# Designing a nanobody against a VRR-NUC domain-containing protein

The target was a VRR-NUC domain-containing protein from a marine sediment metagenome.

Target sequence: MVKGGNGSRKRKGDRFELAVVKDQERIGRWAAKLRQGGGEVVDIIAVERCGDGMCTLHSHVSHVFLIQAKVGGYMNPVERERLVMEAQAIAATPLMAWKDKGIQYKDIS

Starting nanobody, numbered sequentially along the chain: QLQLVESGGGLVQAGGSMRLSCAASRNSDIYLMGWHRQAPGKQRELVAKIFPLIAVYADSVKGRFTISRDNTKNTVYLQMNSLKVEDTAVYYCAAKTVYTGPTYWGQGTQVTVSS

All structures and binding effects described here were predicted; none came from measurements.

## CDR1 and the target strands

The first mutant, Y31W, enlarged the binder's Tyr31, which lay against target His63 and Phe65. Judged against the starting design, it conferred greatly diminished predicted binding. No reliable pose emerged, so a poor fit of the larger ring was only a guess.

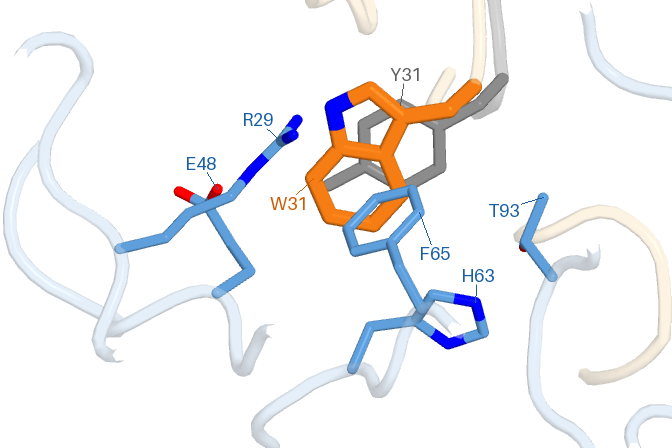
Y31W near target Glu48, His63 and Phe65, with the old side chain gray, the new one orange and target residues blue. Each close-up shows one of several predicted models, with close polar atoms joined by dashes; the text counts only contacts that most of the models share.

Y31G removed the same side chain from target His63 and Phe65. Once it was made, the modelled interaction was severely undermined. The binder could not be placed with confidence, perhaps because glycine supplied no aromatic packing.

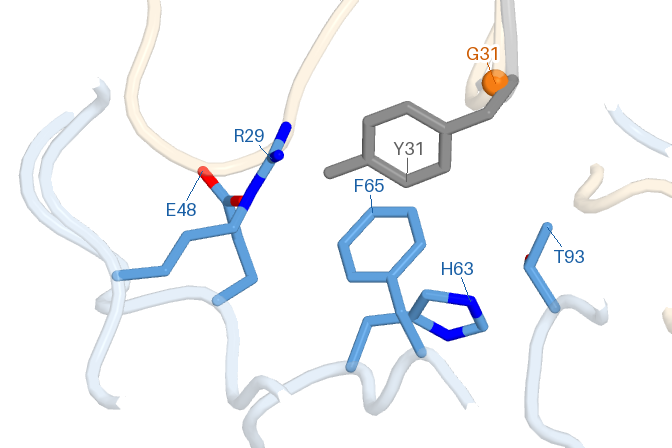
Y31G laid onto the earlier pose, near target His63 and Phe65.

D29M/Y31G repeated that removal and also replaced binder Asp29, which grazed target Tyr105 and Lys106. What this variant did to predicted binding was reduce it sharply. The pose was again uncertain, and methionine offered no evident rescue.

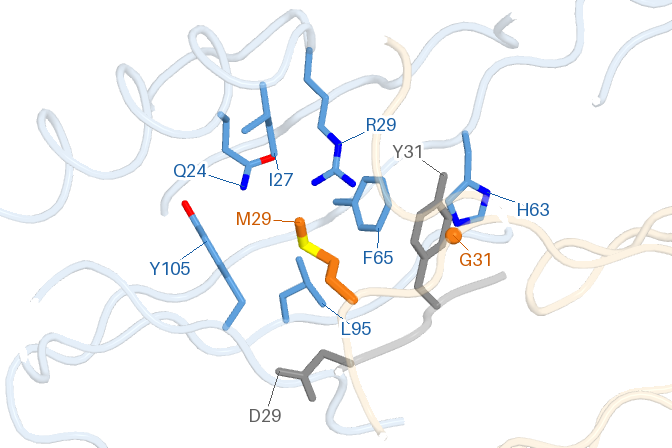
D29M/Y31G with target His63, Phe65 and Tyr105.

## The CDR2 turn

P52G replaced the binder proline that rested on target Thr93 and Asp107. Judged against the starting design, it conferred improved predicted binding and became the running best. Gly52 only brushed target Ser109, while binder Phe51 gained packing on target Ala91. Binder Lys49 lost its hydrogen bond to the target Met54 backbone, and binder Leu53 left target Ala87 and Gln88. A more flexible turn may have let the loop settle more favorably.

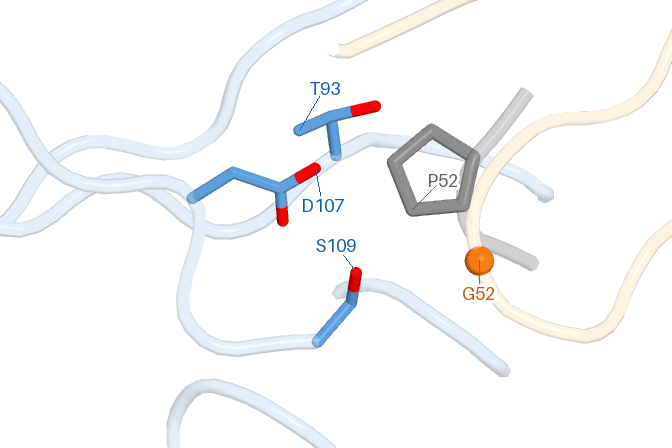
P52G with target Thr93, Asp107 and Ser109.

G52Q put a long polar side chain on that glycine, near target Ser109. Once it was made, the computed interaction was badly undermined. Gln52 skimmed target Gln88, Ala92, Pro94 and Ser109. Binder Lys49 and Phe51 gained packing, but CDR3 lost contacts with target Asp52, Gln104 and Tyr105. Since glycine outdid both proline and glutamine, the turn probably favored smallness or flexibility.

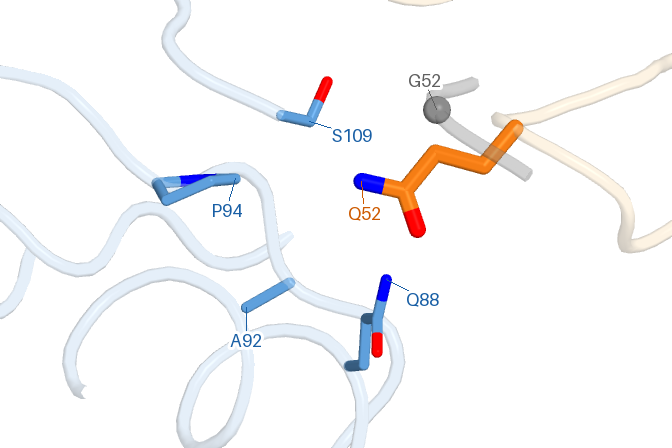
G52Q with target Gln88, Ala92, Pro94 and Ser109.

## The CDR3 and CDR1 surfaces

T103K changed binder Thr103, which hydrogen-bonded to target Asp52 through backbone and side chain and touched target Met54. Its effect on predicted binding, relative to the running best, was a large reduction. Lys103 formed a salt bridge with Asp52, and hydrogen bonds appeared elsewhere. However, binder Lys96 lost its packing on target Glu48, and binder Thr97 its backbone bond to target Arg29. Disturbing CDR3 may have cost more than the charge pair returned.

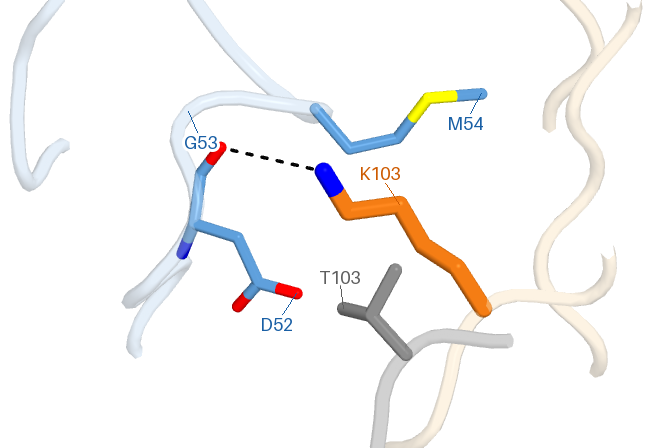
T103K with target Asp52, Gly53 and Met54.

D29N/Y31W altered binder Asp29, now without a steady contact, and Tyr31, still against target His63 and Phe65. Judged against the running best, it conferred much weaker predicted binding. No dependable pose was found, as with Y31W alone, so the tryptophan could have accounted for the loss.

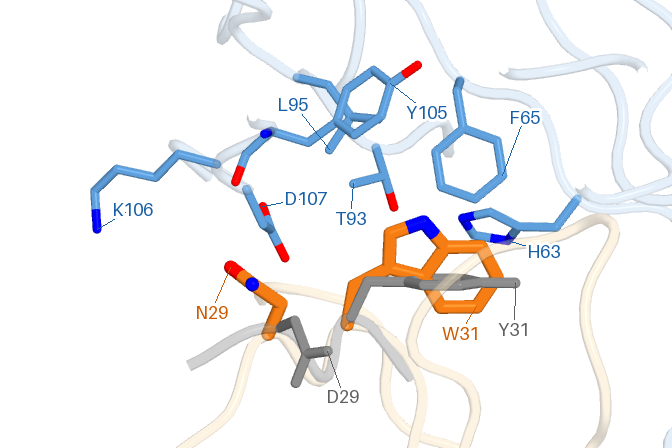
D29N/Y31W laid onto the earlier pose, near target His63, Phe65 and Tyr105.

T100W enlarged binder Thr100, which lightly touched target Ile27 and Arg29. Once it was made, the modelled interaction was greatly weakened. The binding geometry was unresolved, although crowding by the indole ring was a possible cause.

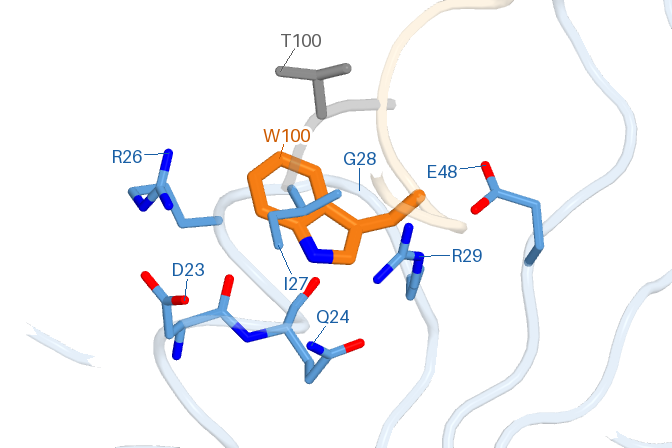
T100W laid onto the earlier pose, near target Ile27, Gly28 and Arg29.

Y31R/T97A replaced the binder tyrosine on target His63 and Phe65, along with binder Thr97, whose backbone bonded to target Arg29. What the pair did to expected binding was lower it steeply. There was no trustworthy pose, and neither mutation was isolated, though the earlier mutants cast suspicion on losing Tyr31.

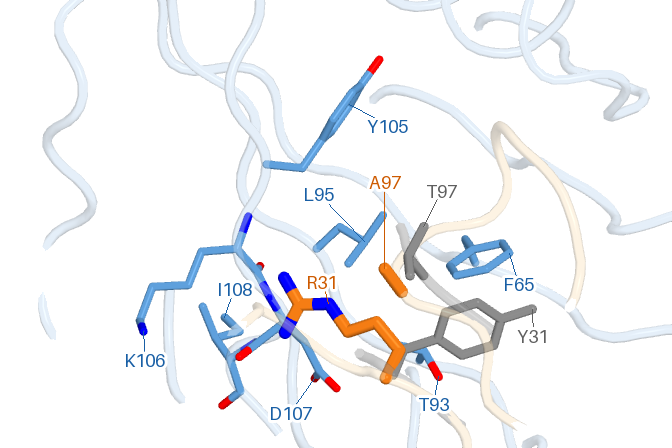
Y31R/T97A laid onto the earlier pose, near target Phe65, Tyr105 and Asp107.

L32W/Y99T changed binder Leu32, which contacted target Met54, and binder Tyr99, which packed against and hydrogen-bonded to target Gln104 and Tyr105. Judged against the running best, it conferred far poorer predicted binding. The complex could not be modelled reliably. Crowding at Met54, loss of the tyrosine's contacts, or both might have been responsible.

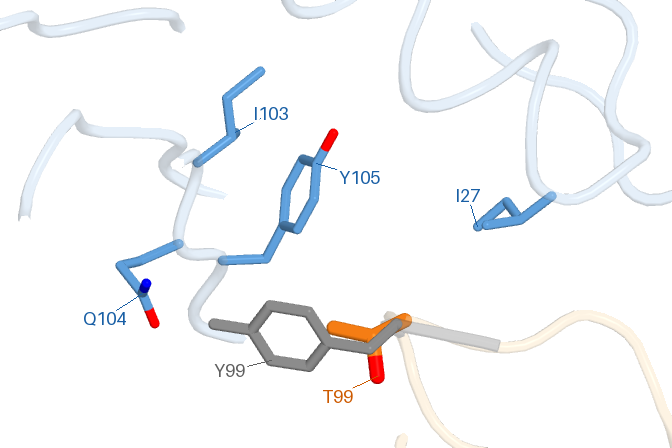
Y99T with target Ile103, Gln104 and Tyr105.

## Side chains across the CDR loops

I54F/P102R replaced binder Ile54, which sat on target Ala91, and binder Pro102, which grazed target Asp52. Once both were made, the predicted interaction was strengthened, and they joined P52G in the running best. Phe54 reached target Gln88 as well as Ala91, whereas Arg102 held no steady contact. Binder Tyr31 gained a hydrogen bond to target Glu48, and binder Thr103 lost its backbone bond to Asp52. The broad ring plausibly covered more surface, but an indirect benefit from removing the proline was also possible.

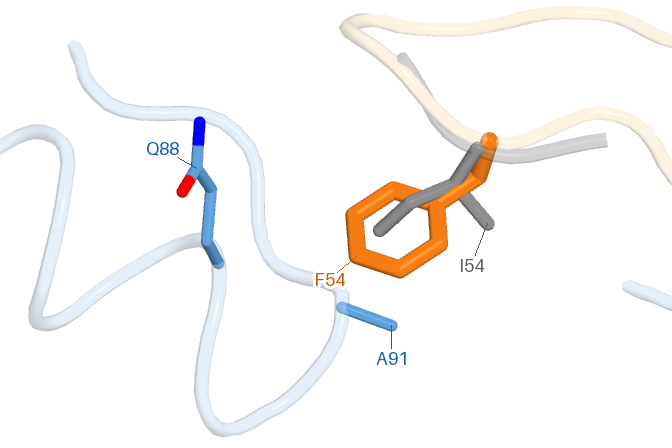
I54F with target Gln88 and Ala91.

Y31N/G34R changed binder Tyr31, now engaging target Glu48, His63 and Phe65, and binder Gly34, just within reach of target Met54. Their effect on computed binding was to reduce it drastically. No convincing pose remained. Asparagine lacked the ring, and arginine may have lacked room, but these effects could not be separated.

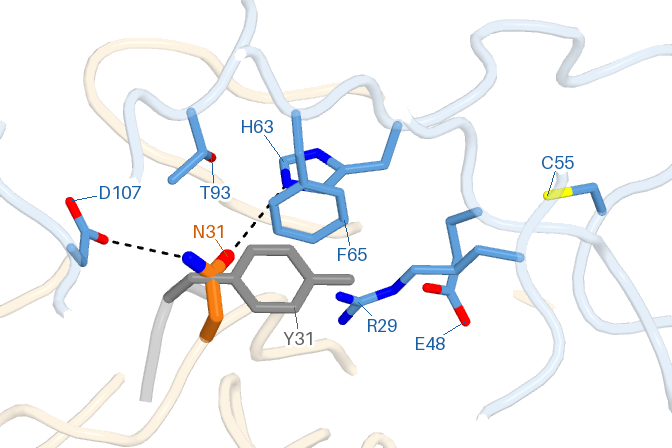
Y31N with target Glu48, His63 and Phe65.

I30R placed a charge at binder Ile30, which made only glancing contact with target Asp107. Judged against the running best, it conferred greatly diminished predicted binding. The pose was uncertain, and so slight a contact did not explain the loss. Isoleucine may have helped hold CDR1 in shape.

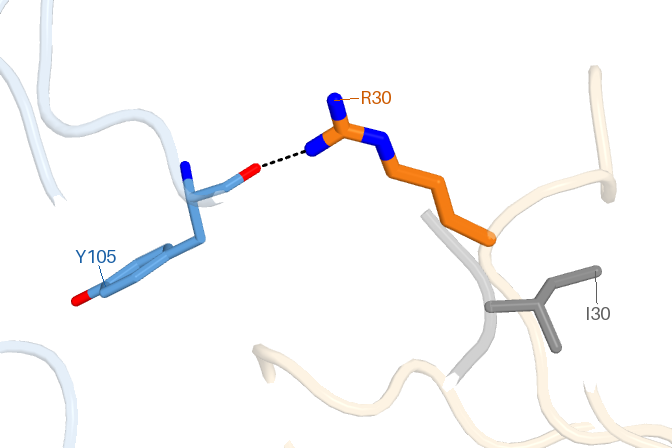
I30R with target Tyr105.

M33Y/G101T altered binder Met33, which brushed target Met54, and binder Gly101, which skimmed target Ile27 and Glu48. Once they were made, the modelled interaction was strengthened, and both were carried into the running best. Tyr33 still only brushed Met54, while Thr101 nestled against target Ile27, Gly28 and Glu48. Binder Tyr31 lost its bond to Glu48. Threonine probably filled a small gap, although neither mutation was tested alone.

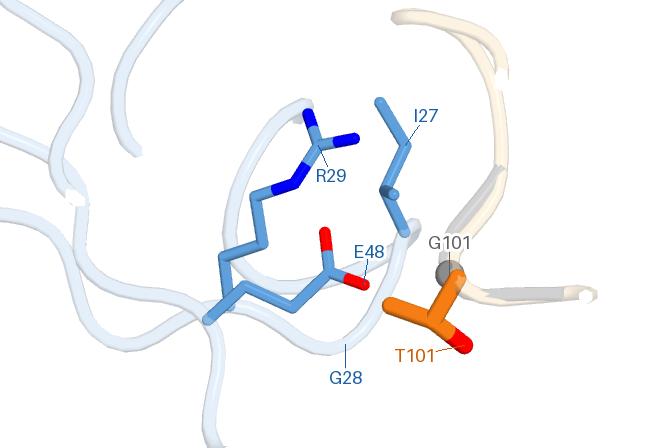
G101T with target Ile27, Gly28, Arg29 and Glu48.

F51W enlarged the binder ring that lay against target His63 and Ala91. What it did to predicted binding was essentially nothing, and Phe51 was retained. Trp51 kept that packing and hydrogen-bonded to the Ala91 backbone, while binder Tyr31 lost contact with target Asp107. The gain and loss may have cancelled.

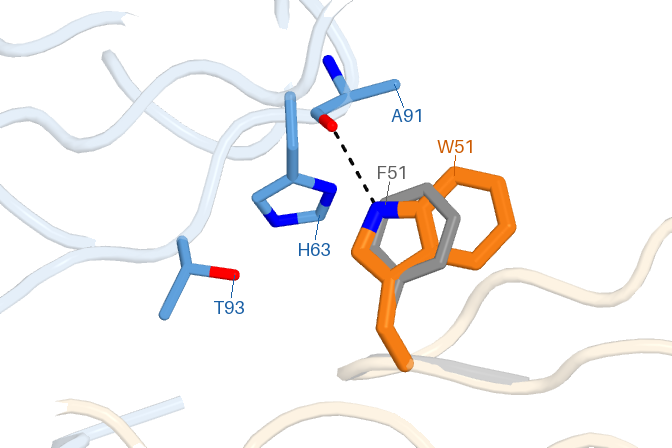
F51W with target His63, Ala91 and Thr93.

## CDR3 beside target Arg29

V98R replaced binder Val98, which rested on target Leu95 and Tyr105 and bonded through its backbone to target Arg29. Judged against the running best, it conferred diminished predicted binding. Arg98 kept these contacts, reached target Lys106 and bonded to the Tyr105 backbone. Binder Leu46 gained packing on target Met54, but binder Tyr31 left target Asp107. A positive charge on a nonpolar patch, near Arg29 and Lys106, probably outweighed the additions.

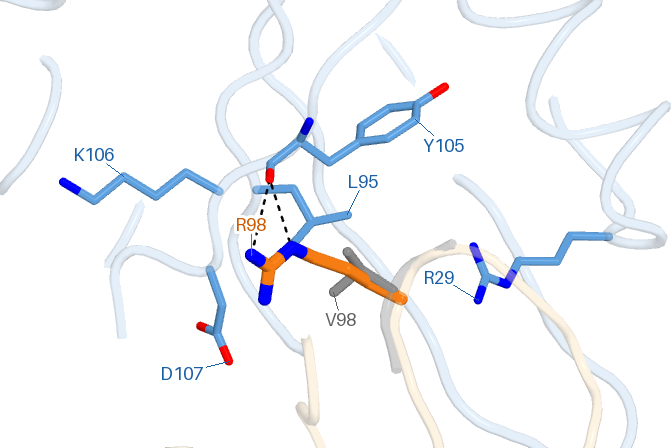
V98R with target Arg29, Leu95, Tyr105 and Lys106.

T97Y/T100W replaced binder threonines whose backbones now both bonded to target Arg29. Once they were made, the predicted interaction was undermined. Tyr97 kept its bond, but Trp100 only grazed target Ile27, Arg29 and Glu48. Binder Tyr31 regained its Glu48 bond while leaving target Asp107, and binder Val98 left target Tyr105. Together with T100W alone, this suggested that position 100 tolerated bulk poorly.

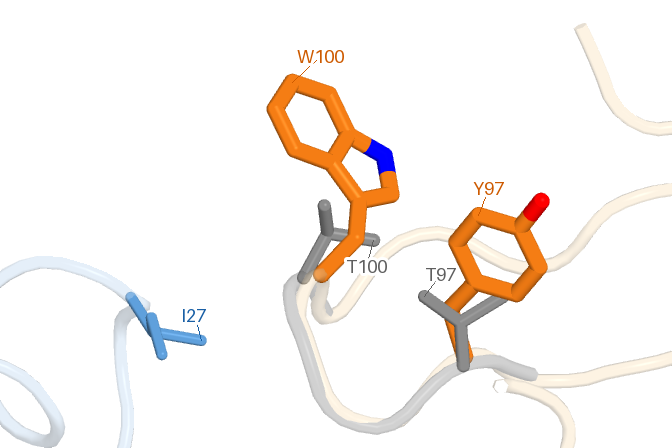
T97Y/T100W with target Ile27.

## The whole interface

The overall best design carried M33Y/P52G/I54F/G101T/P102R. It was predicted to bind far better than the start, with a confidently modelled interface.

Final sequence: QLQLVESGGGLVQAGGSMRLSCAASRNSDIYLYGWHRQAPGKQRELVAKIFGLFAVYADSVKGRFTISRDNTKNTVYLQMNSLKVEDTAVYYCAAKTVYTTRTYWGQGTQVTVSS

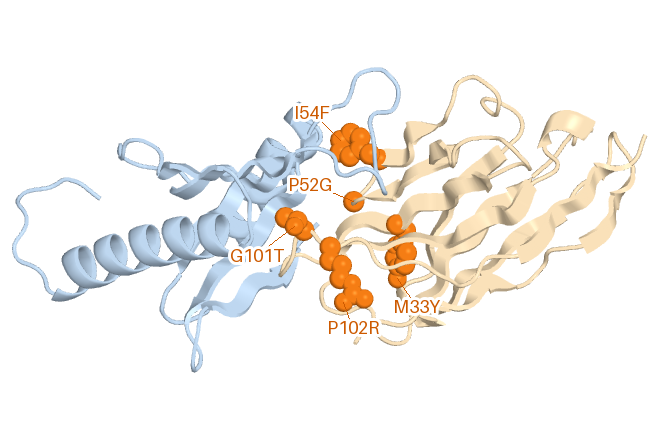
The final complex, with the target pale blue, the binder pale orange and the side chains changed from the start as orange spheres.

The predictions favored keeping binder Tyr31 against target His63 and Phe65, since every mutant that replaced it fared far worse. In CDR2, they favored glycine at 52 and aromatic rings at 51 and 54 around target Ala91. In CDR3, they favored nonpolar Val98 on target Leu95 and Tyr105, Tyr99 on target Gln104 and Tyr105, and compact threonines at 97, 100 and 101, with the loop's backbone bonded to target Arg29. The evidence for positions 54, 97, 99 and 101 came only from paired mutations. In the final model, binder Leu32, His36, Ala94 and Lys96 also surrounded target Met54, and Lys96 formed a salt bridge with target Glu48.

The predictions disfavored glutamine at binder position 52, tryptophan at 100, and long positive side chains at 30, 98 and 103, even where these added local contacts.